The target is an LpdD-like chaperone-like domain-containing protein from Bacillota.

Target sequence: MKYSKTIAGITIEICEKAIGEDLVLTLSGGEKPHIGCVVQAVPRPSLSGDGTISVTSSVINLTGHKDEFLCRRLAENRCRETGKVVVCTGGVHMDHITGEQIEELLKNIDRMMTE

Starting binder: MTPEEYLELVLKEKPDISVKDLYDLLKEEFPNGSDMEYLEAMDSVLLGLGDEKKIDEFIKFMIKNFNF

Folding the sequences together gives this model.
């Protein structure tokens, strides 16, 4: 599946592909698409004791924390929604991105896959 | 125990705790961690809870107090 949206003036693309029962997401956007991060999200029982699904994540961070936050949000939210192992890789690059653009990205990127 | 697991337990017992106090507790429990490691753990756990008010509070805390 492919999702595309413009957030904070930045065109973001997410592609989802199944590998058996597992999911792979690719994230791209901005002026210089790249792989800045790889996140693997694995479902686990929440320690809050309410029977909900929580997540254990493993992260390879290549370029910086902004890509990690975006990839983690995508992989972890999809993992919670589906109960499946999810890997997300990619990043978003914009020279001179503002704090307001970062806030808008963080608030809206999760909703790209829920329509 | 990971930072994320610790935060889940704290939030179970203190669901109304402020983002700042939660961050301070995390630093106390895991004193050798980095600020970014603390913020990443908080982001993961708070998103999982789905409390939009606390998530918004956290995003504002993160951007205001750290050069993100």
């Amino acid at each position: 599946m492919k999702y595309s949206k413009t957030i904070a003036g930045i065109t973001i693309e997410i592609c989802e592909k199944a590998i058996g029962e597992d999911l792979v997401l690719t994230l791209s956007g901005g002026e210089k698409p790249h792989i800045g991060c790889v996140v693997q999200a694995v479902p686990r029982p929440s320690l809050s004791g309410d029977g909900t699904i929580s997540v254990t994540s493993s992260v390879i961070n290549l370029t910086g924390h902004k890509d990690e936050f975006l990839c983690r949000r995508l992989a972890e939210n999809r993992c919670r929604e589906t109960g499946k192992v999810v890997v997300c890789t990619g990043g978003v690059h914009m020279d001179h991105i503002t704090g307001e653009q970062i806030e808008e990205l963080l608030k809206n990127i999760d909703r790209m896959m829920t329509e | 125990m990971t930072p994320e697991e610790y935060l889940e337990l704290v939030l179970k017992e203190k669901p109304d705790i402020s983002v700042k106090d939660l961050y301070d507790l995390l630093k106390e429990e895991f004193p050798n961690g980095s600020d970014m490691e603390y913020l990443e753990a908080m982001d993961s756990v708070l998103l999982g809870l789905g409390d939009e008010k606390k998530i918004d509070e956290f995003i504002k805390f993160m951007i205001k107090n750290f050069n993100f």

All structures and binding outcomes here are computed from predicted complexes, not measured.

Q: What does F68→Q do at the binder's C-terminus?

A: The candidate scores about level with the starting design, which remains the running best. Binder F68 rests against target K66, F69, I102 and L106, and its backbone hydrogen-bonds to K66. Glutamine keeps no steady contact. Either the terminal ring adds little, or small shifts elsewhere in the interface make up for it.

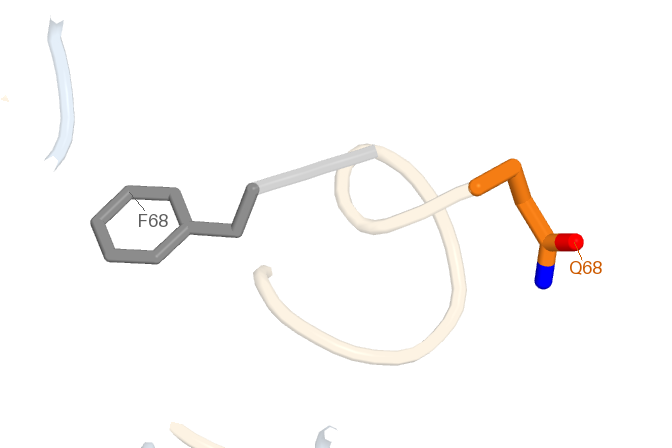
F68→Q, with the old binder laid onto the new pose and no target residue near enough to draw; close-ups show old side chains in gray, new ones in orange and target residues in blue. In every panel, a dashed line is a polar contact in that particular model; the text follows the consensus of the predictions, so the two can differ.

Q: How about E5→I and E8→G in helix 1, with S44→Y in helix 3?

A: Predicted affinity is lower, and the candidate cannot be placed confidently on the target, so it is dropped. In the running best, binder E5 touches target L47, while binder E8 forms a salt bridge with target R44 and hydrogen bonds with S54 and the L47 backbone. Binder S44 bonds to target E76 and R80. Glycine cannot supply E8's side-chain bonds, and tyrosine may be too bulky, but the effects cannot be separated.

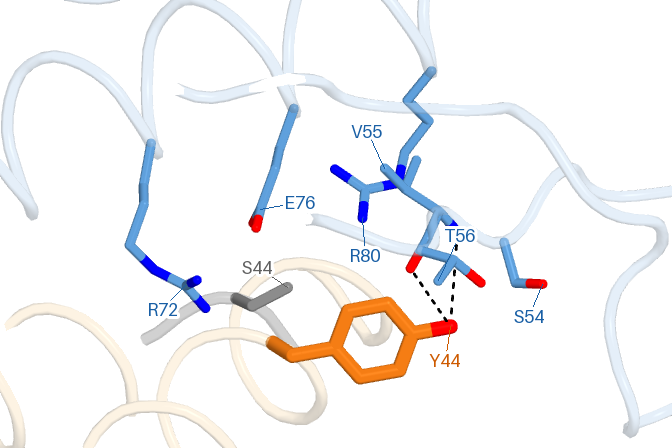
S44→Y among target S54, V55, R72, E76 and R80.

Q: What comes of E40→Y in helix 3?

A: It is predicted to stabilize the complex, and the candidate becomes the running best. Binder E40 hydrogen-bonds to target H65 but sits close to target E68, another negative charge. Tyrosine still lies against target E68, F69 and R72, and now hydrogen-bonds to E68. Trading repulsion for a bond probably explains the gain, even though binder E4 loses its salt bridge with target R72.

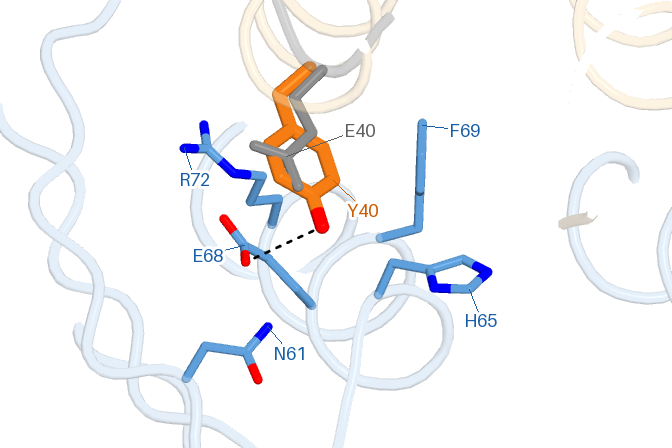
E40→Y beside target H65, E68, F69 and R72.

Q: How does L9→R in helix 1 fare?

A: This candidate is expected to be a much weaker binder, so leucine stays. Binder L9 leans on L47 in a target loop, whereas arginine finds no lasting partner. Binder E8 also loses its bond to that loop's backbone, and binder K12 its contact with target S48. A long, charged side chain in this nonpolar spot seems to loosen its neighbors' hold too.

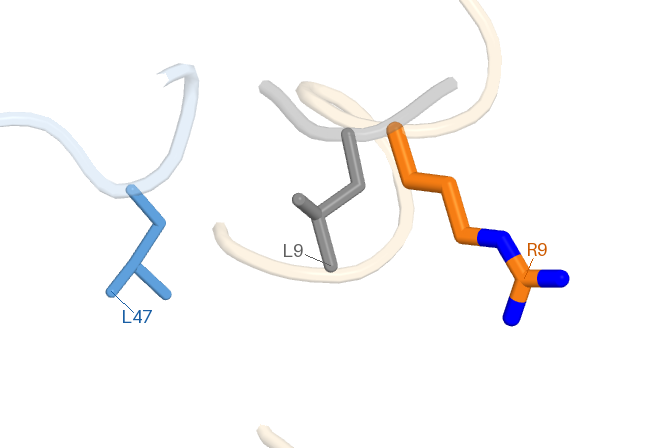
L9→R next to target L47.

Q: What if L9→M and K12→T in helix 1 come with I63→Y in helix 4?

A: The candidate scores far below the running best and has no reliable bound pose. It alters two separate patches: binder L9 and K12 normally meet target L47 and S48, and binder I63 meets target I102 and E103. Any of the substitutions could be responsible, and none is kept.

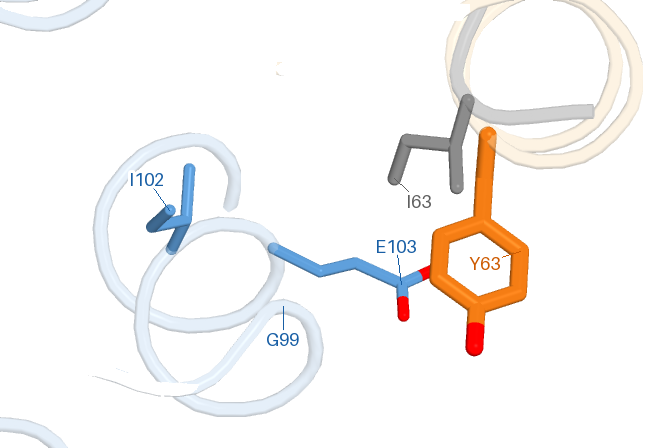
I63→Y with target G99, I102 and E103.

Q: Where do K12→S, Y40→M and S44→E lead?

A: The combination is computed to be highly unfavorable, with an uncertain binding pose, and is set aside. Serine shortens the side chain that reaches target S48, and methionine lacks the hydroxyl that bonds to target E68. Glutamate puts a negative charge where binder S44 bonds to the acidic target E76. Each is a plausible cost, though none is tested alone.

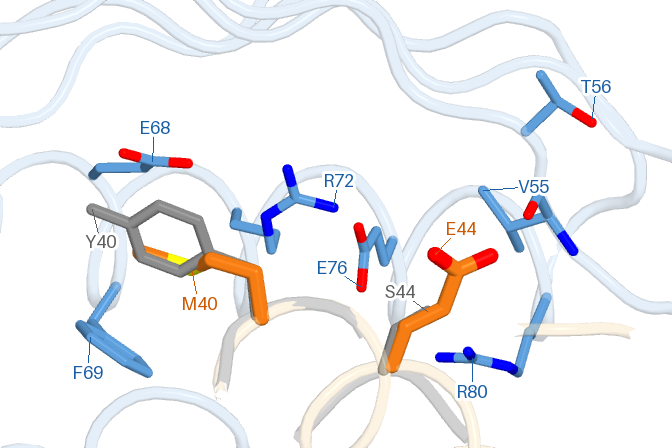
Y40→M and S44→E near target E68, F69, R72, E76 and R80.

Q: What about P3→K, at the start of helix 1?

A: Predicted affinity is essentially unchanged, and the running best keeps its proline. Neither residue makes a steady contact with the target. Binder Y40 picks up some packing against target H65, to no evident benefit.

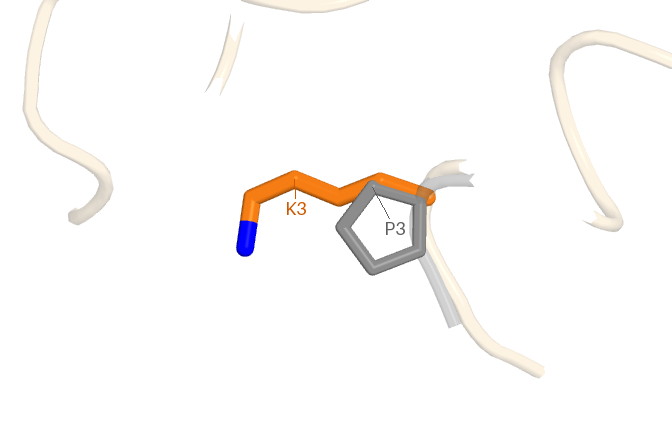
P3→K, with no target residue near enough to draw.

Q: What happens with E4→V in helix 1, plus D43→Q and S44→N in helix 3?

A: This candidate is expected to be a stronger binder, and all three substitutions enter the running best. Binder N44 gives up serine's hydrogen bond to target E76 but still touches that residue. It keeps the backbone bond to target R80 and adds side-chain bonds to R80 and the target V55 backbone.

Binder Q43 replaces a salt bridge to target R73 with a hydrogen bond and packing, and also bonds to the backbone of target F69. Binder position 4 only grazes the target either way. The two amides, which can both donate and accept hydrogen bonds, make the visible gains, but the credit belongs to the set.

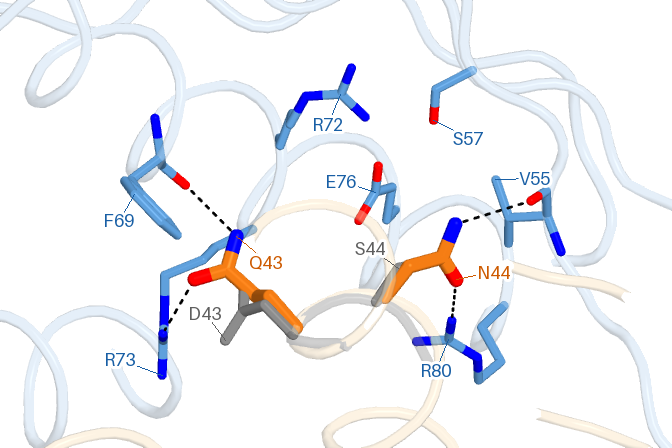
S44→N and D43→Q with target V55, F69, R73, E76 and R80.

Q: What is the effect of L47→Q in the binder's helix 3?

A: Predicted affinity is much higher, making this the new running best. The binder's leucine simply lies against target R73. Glutamine preserves that contact, reaches target N77, and hydrogen-bonds to both R73 and E76. This charged face of the target helix appears to suit an amide better than a hydrocarbon. Binder Q43 lets go of target R73, while in helix 4, binder I59 and I63 gain contacts with target K107 and G99, respectively.

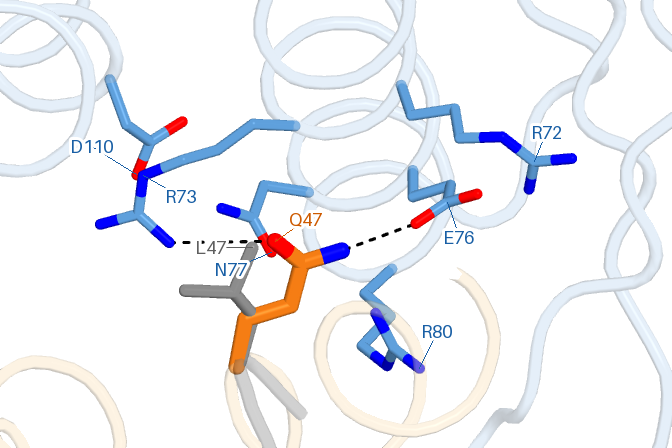
Binder L47→Q facing target R72, R73, E76, N77 and R80.

Q: And G48→E, one step along helix 3?

A: It scores below the running best, so glycine is retained. Binder G48 only brushes target R80, while glutamate hydrogen-bonds to target S46 and S54 and presses against T52 and R80. Meanwhile, binder Q47 swaps its bond to target E76 for one to N77, and binder F68 leaves target H65. Those shifts may offset the additions, but the contacts do not clearly explain the decline.

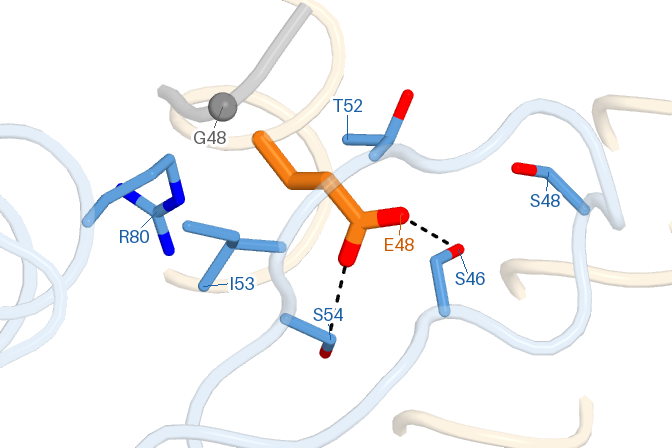
G48→E among target S46, S48, T52, S54 and R80.

Q: How does N44→Q, which lengthens a helix 3 side chain by one carbon, turn out?

A: It is predicted to destabilize the complex substantially and is not kept. Glutamine still bonds to the target V55 backbone, and its own backbone still bonds to target R80, but asparagine's side-chain bond to R80 is gone. Since both are amides, length is the likely issue: asparagine seems sized to reach both partners at once.

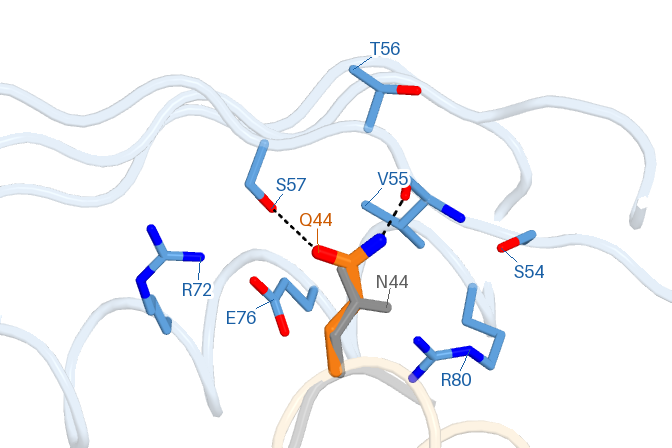
N44→Q beside target V55, E76 and R80.

Q: What do V4→L, M62→L and F68→Y do together?

A: Predicted affinity is much lower, and the running best stands. Binder position 4 remains at the fringe, and position 62 in helix 4 still meets target F69. The terminal tyrosine keeps target K66 but exchanges H65 and F69 for I102. Poorer packing around target F69 is possible, yet F68→Q lost that contact at no clear cost, so the cause remains open.

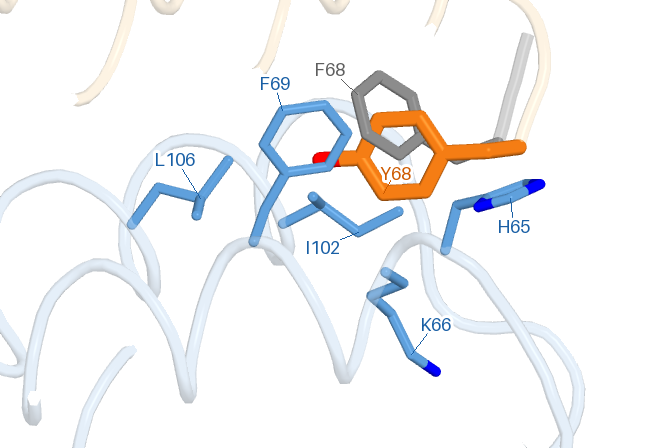
F68→Y with target H65, K66, F69, I102 and L106.

Q: How about E5→M in helix 1, with L39→M and Q43→E in helix 3?

A: The trio is computed to be unfavorable and is discarded. Binder M5 adds contact with target R44, and binder E43 forms a salt bridge with target R73. However, binder Q47 loses its hydrogen bond to R73, and neither M39 nor M36 of the binder keeps hold of target F69. Binder D56 also ends up near the like-charged target E103. The new salt bridge apparently cannot cover these combined costs.

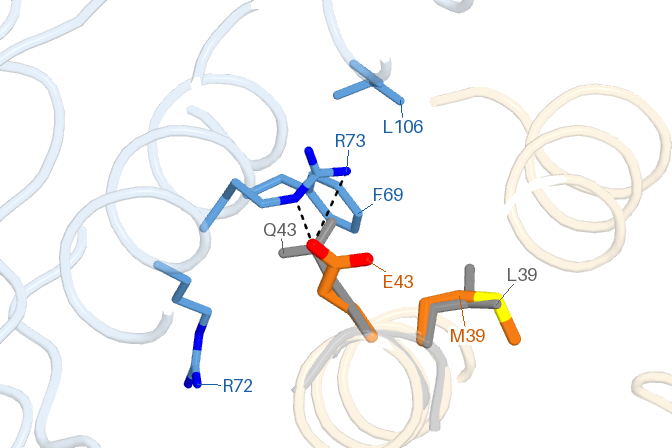
Q43→E and L39→M near target F69, R72, R73 and L106.

Q: What does D56→V do in helix 4?

A: The candidate scores far below the running best, with no trustworthy placement on the target, so aspartate stays. Binder D56 lies against the positively charged target K107. Valine is nonpolar, and its branched shape is less suited to a helix. Either property could matter, though the uncertain pose leaves this a guess.

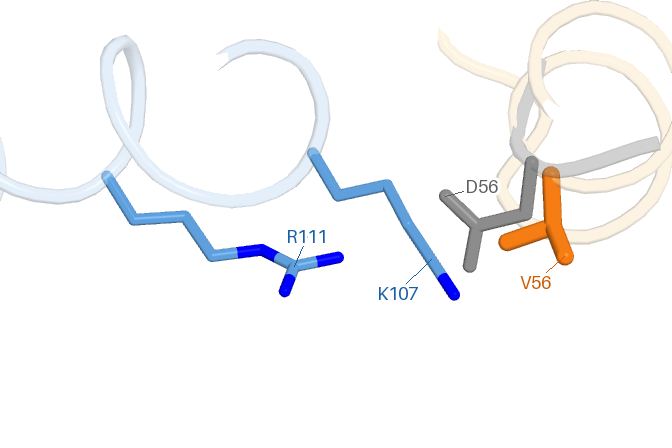
D56→V, laid onto the earlier design's pose, with target K107 and R111.

Q: What follows from V4→I, L39→I and K60→H, in helices 1, 3 and 4?

A: A far weaker binder is expected, and the prediction settles on no convincing pose. Binder V4 and K60 scarcely reach the target, while binder L39 sits against target F69. Isoleucine's different branching might disturb that fit, but the three substitutions cannot be untangled, and all are dropped.

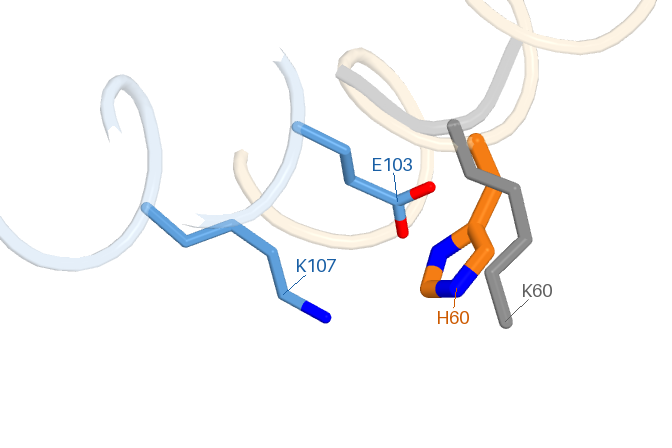
K60→H, laid onto the earlier design's pose, with target E103 and K107.

Q: How do E5→M, L9→V and D56→N fare as a group?

A: They are computed to be roughly neutral, leaving the running best in place. Binder M5 touches target R44 as well as L47, while the shorter V9 only just reaches target L47. Binder N56 keeps the contact with target K107. Set beside D56→V, this suggests that position 56 can do without its charge if it stays polar, although the other substitutions could mask a cost.

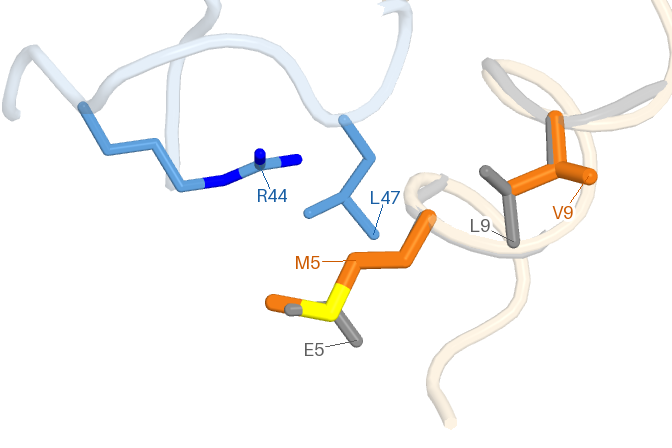
E5→M and L9→V alongside target R44 and L47.

The best design overall carries E4→V, E40→Y, D43→Q, S44→N and L47→Q. Its predicted affinity is much higher than the starting binder's, and its interface is modelled with confidence.

Final binder: MTPVEYLELVLKEKPDISVKDLYDLLKEEFPNGSDMEYLYAMQNVLQGLGDEKKIDEFIKFMIKNFNF

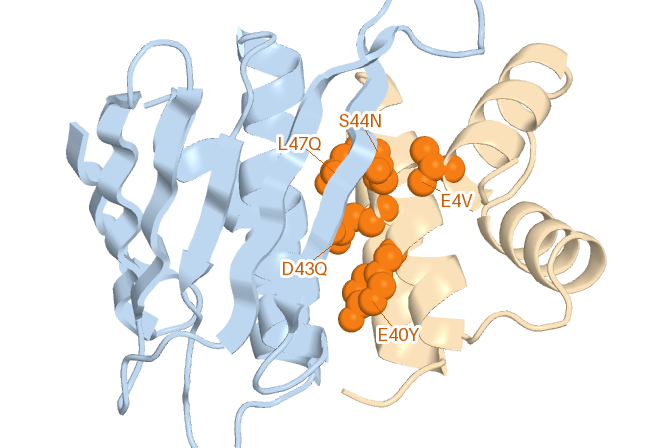
The final complex, with the target in pale blue, the binder in pale orange and the side chains that differ from the start as orange spheres.

Against this target, the predictions favor uncharged hydrogen-bonding side chains along binder helix 3. The clearest cases are glutamine at 47, which bridges target R73 and E76, and tyrosine at 40, which bonds to target H65 and E68. Position 44 prefers asparagine to the longer glutamine for linking target V55 and R80. Glutamine at 43 fits the pattern, though it is never tested alone.

Around this polar center, the favored design keeps nonpolar packing. Binder M36, L39, M62 and the more replaceable F68 gather around target F69, while binder I59 and I63 lie along the target helix from G99 to K107. Nearby, binder E52 pairs with target R111, and a small polar residue at binder position 56 suits target K107. In helix 1, binder E8 bonds to target R44, S54 and the L47 backbone, with binder L9 and K12 holding the same loop.

The predictions argue against arginine at binder position 9, valine at 56, and glutamate at 40 or 48. They also caution against adding contacts for their own sake: both candidates that gain polar contacts while disturbing binder Q47's hydrogen bonds are expected to bind more weakly.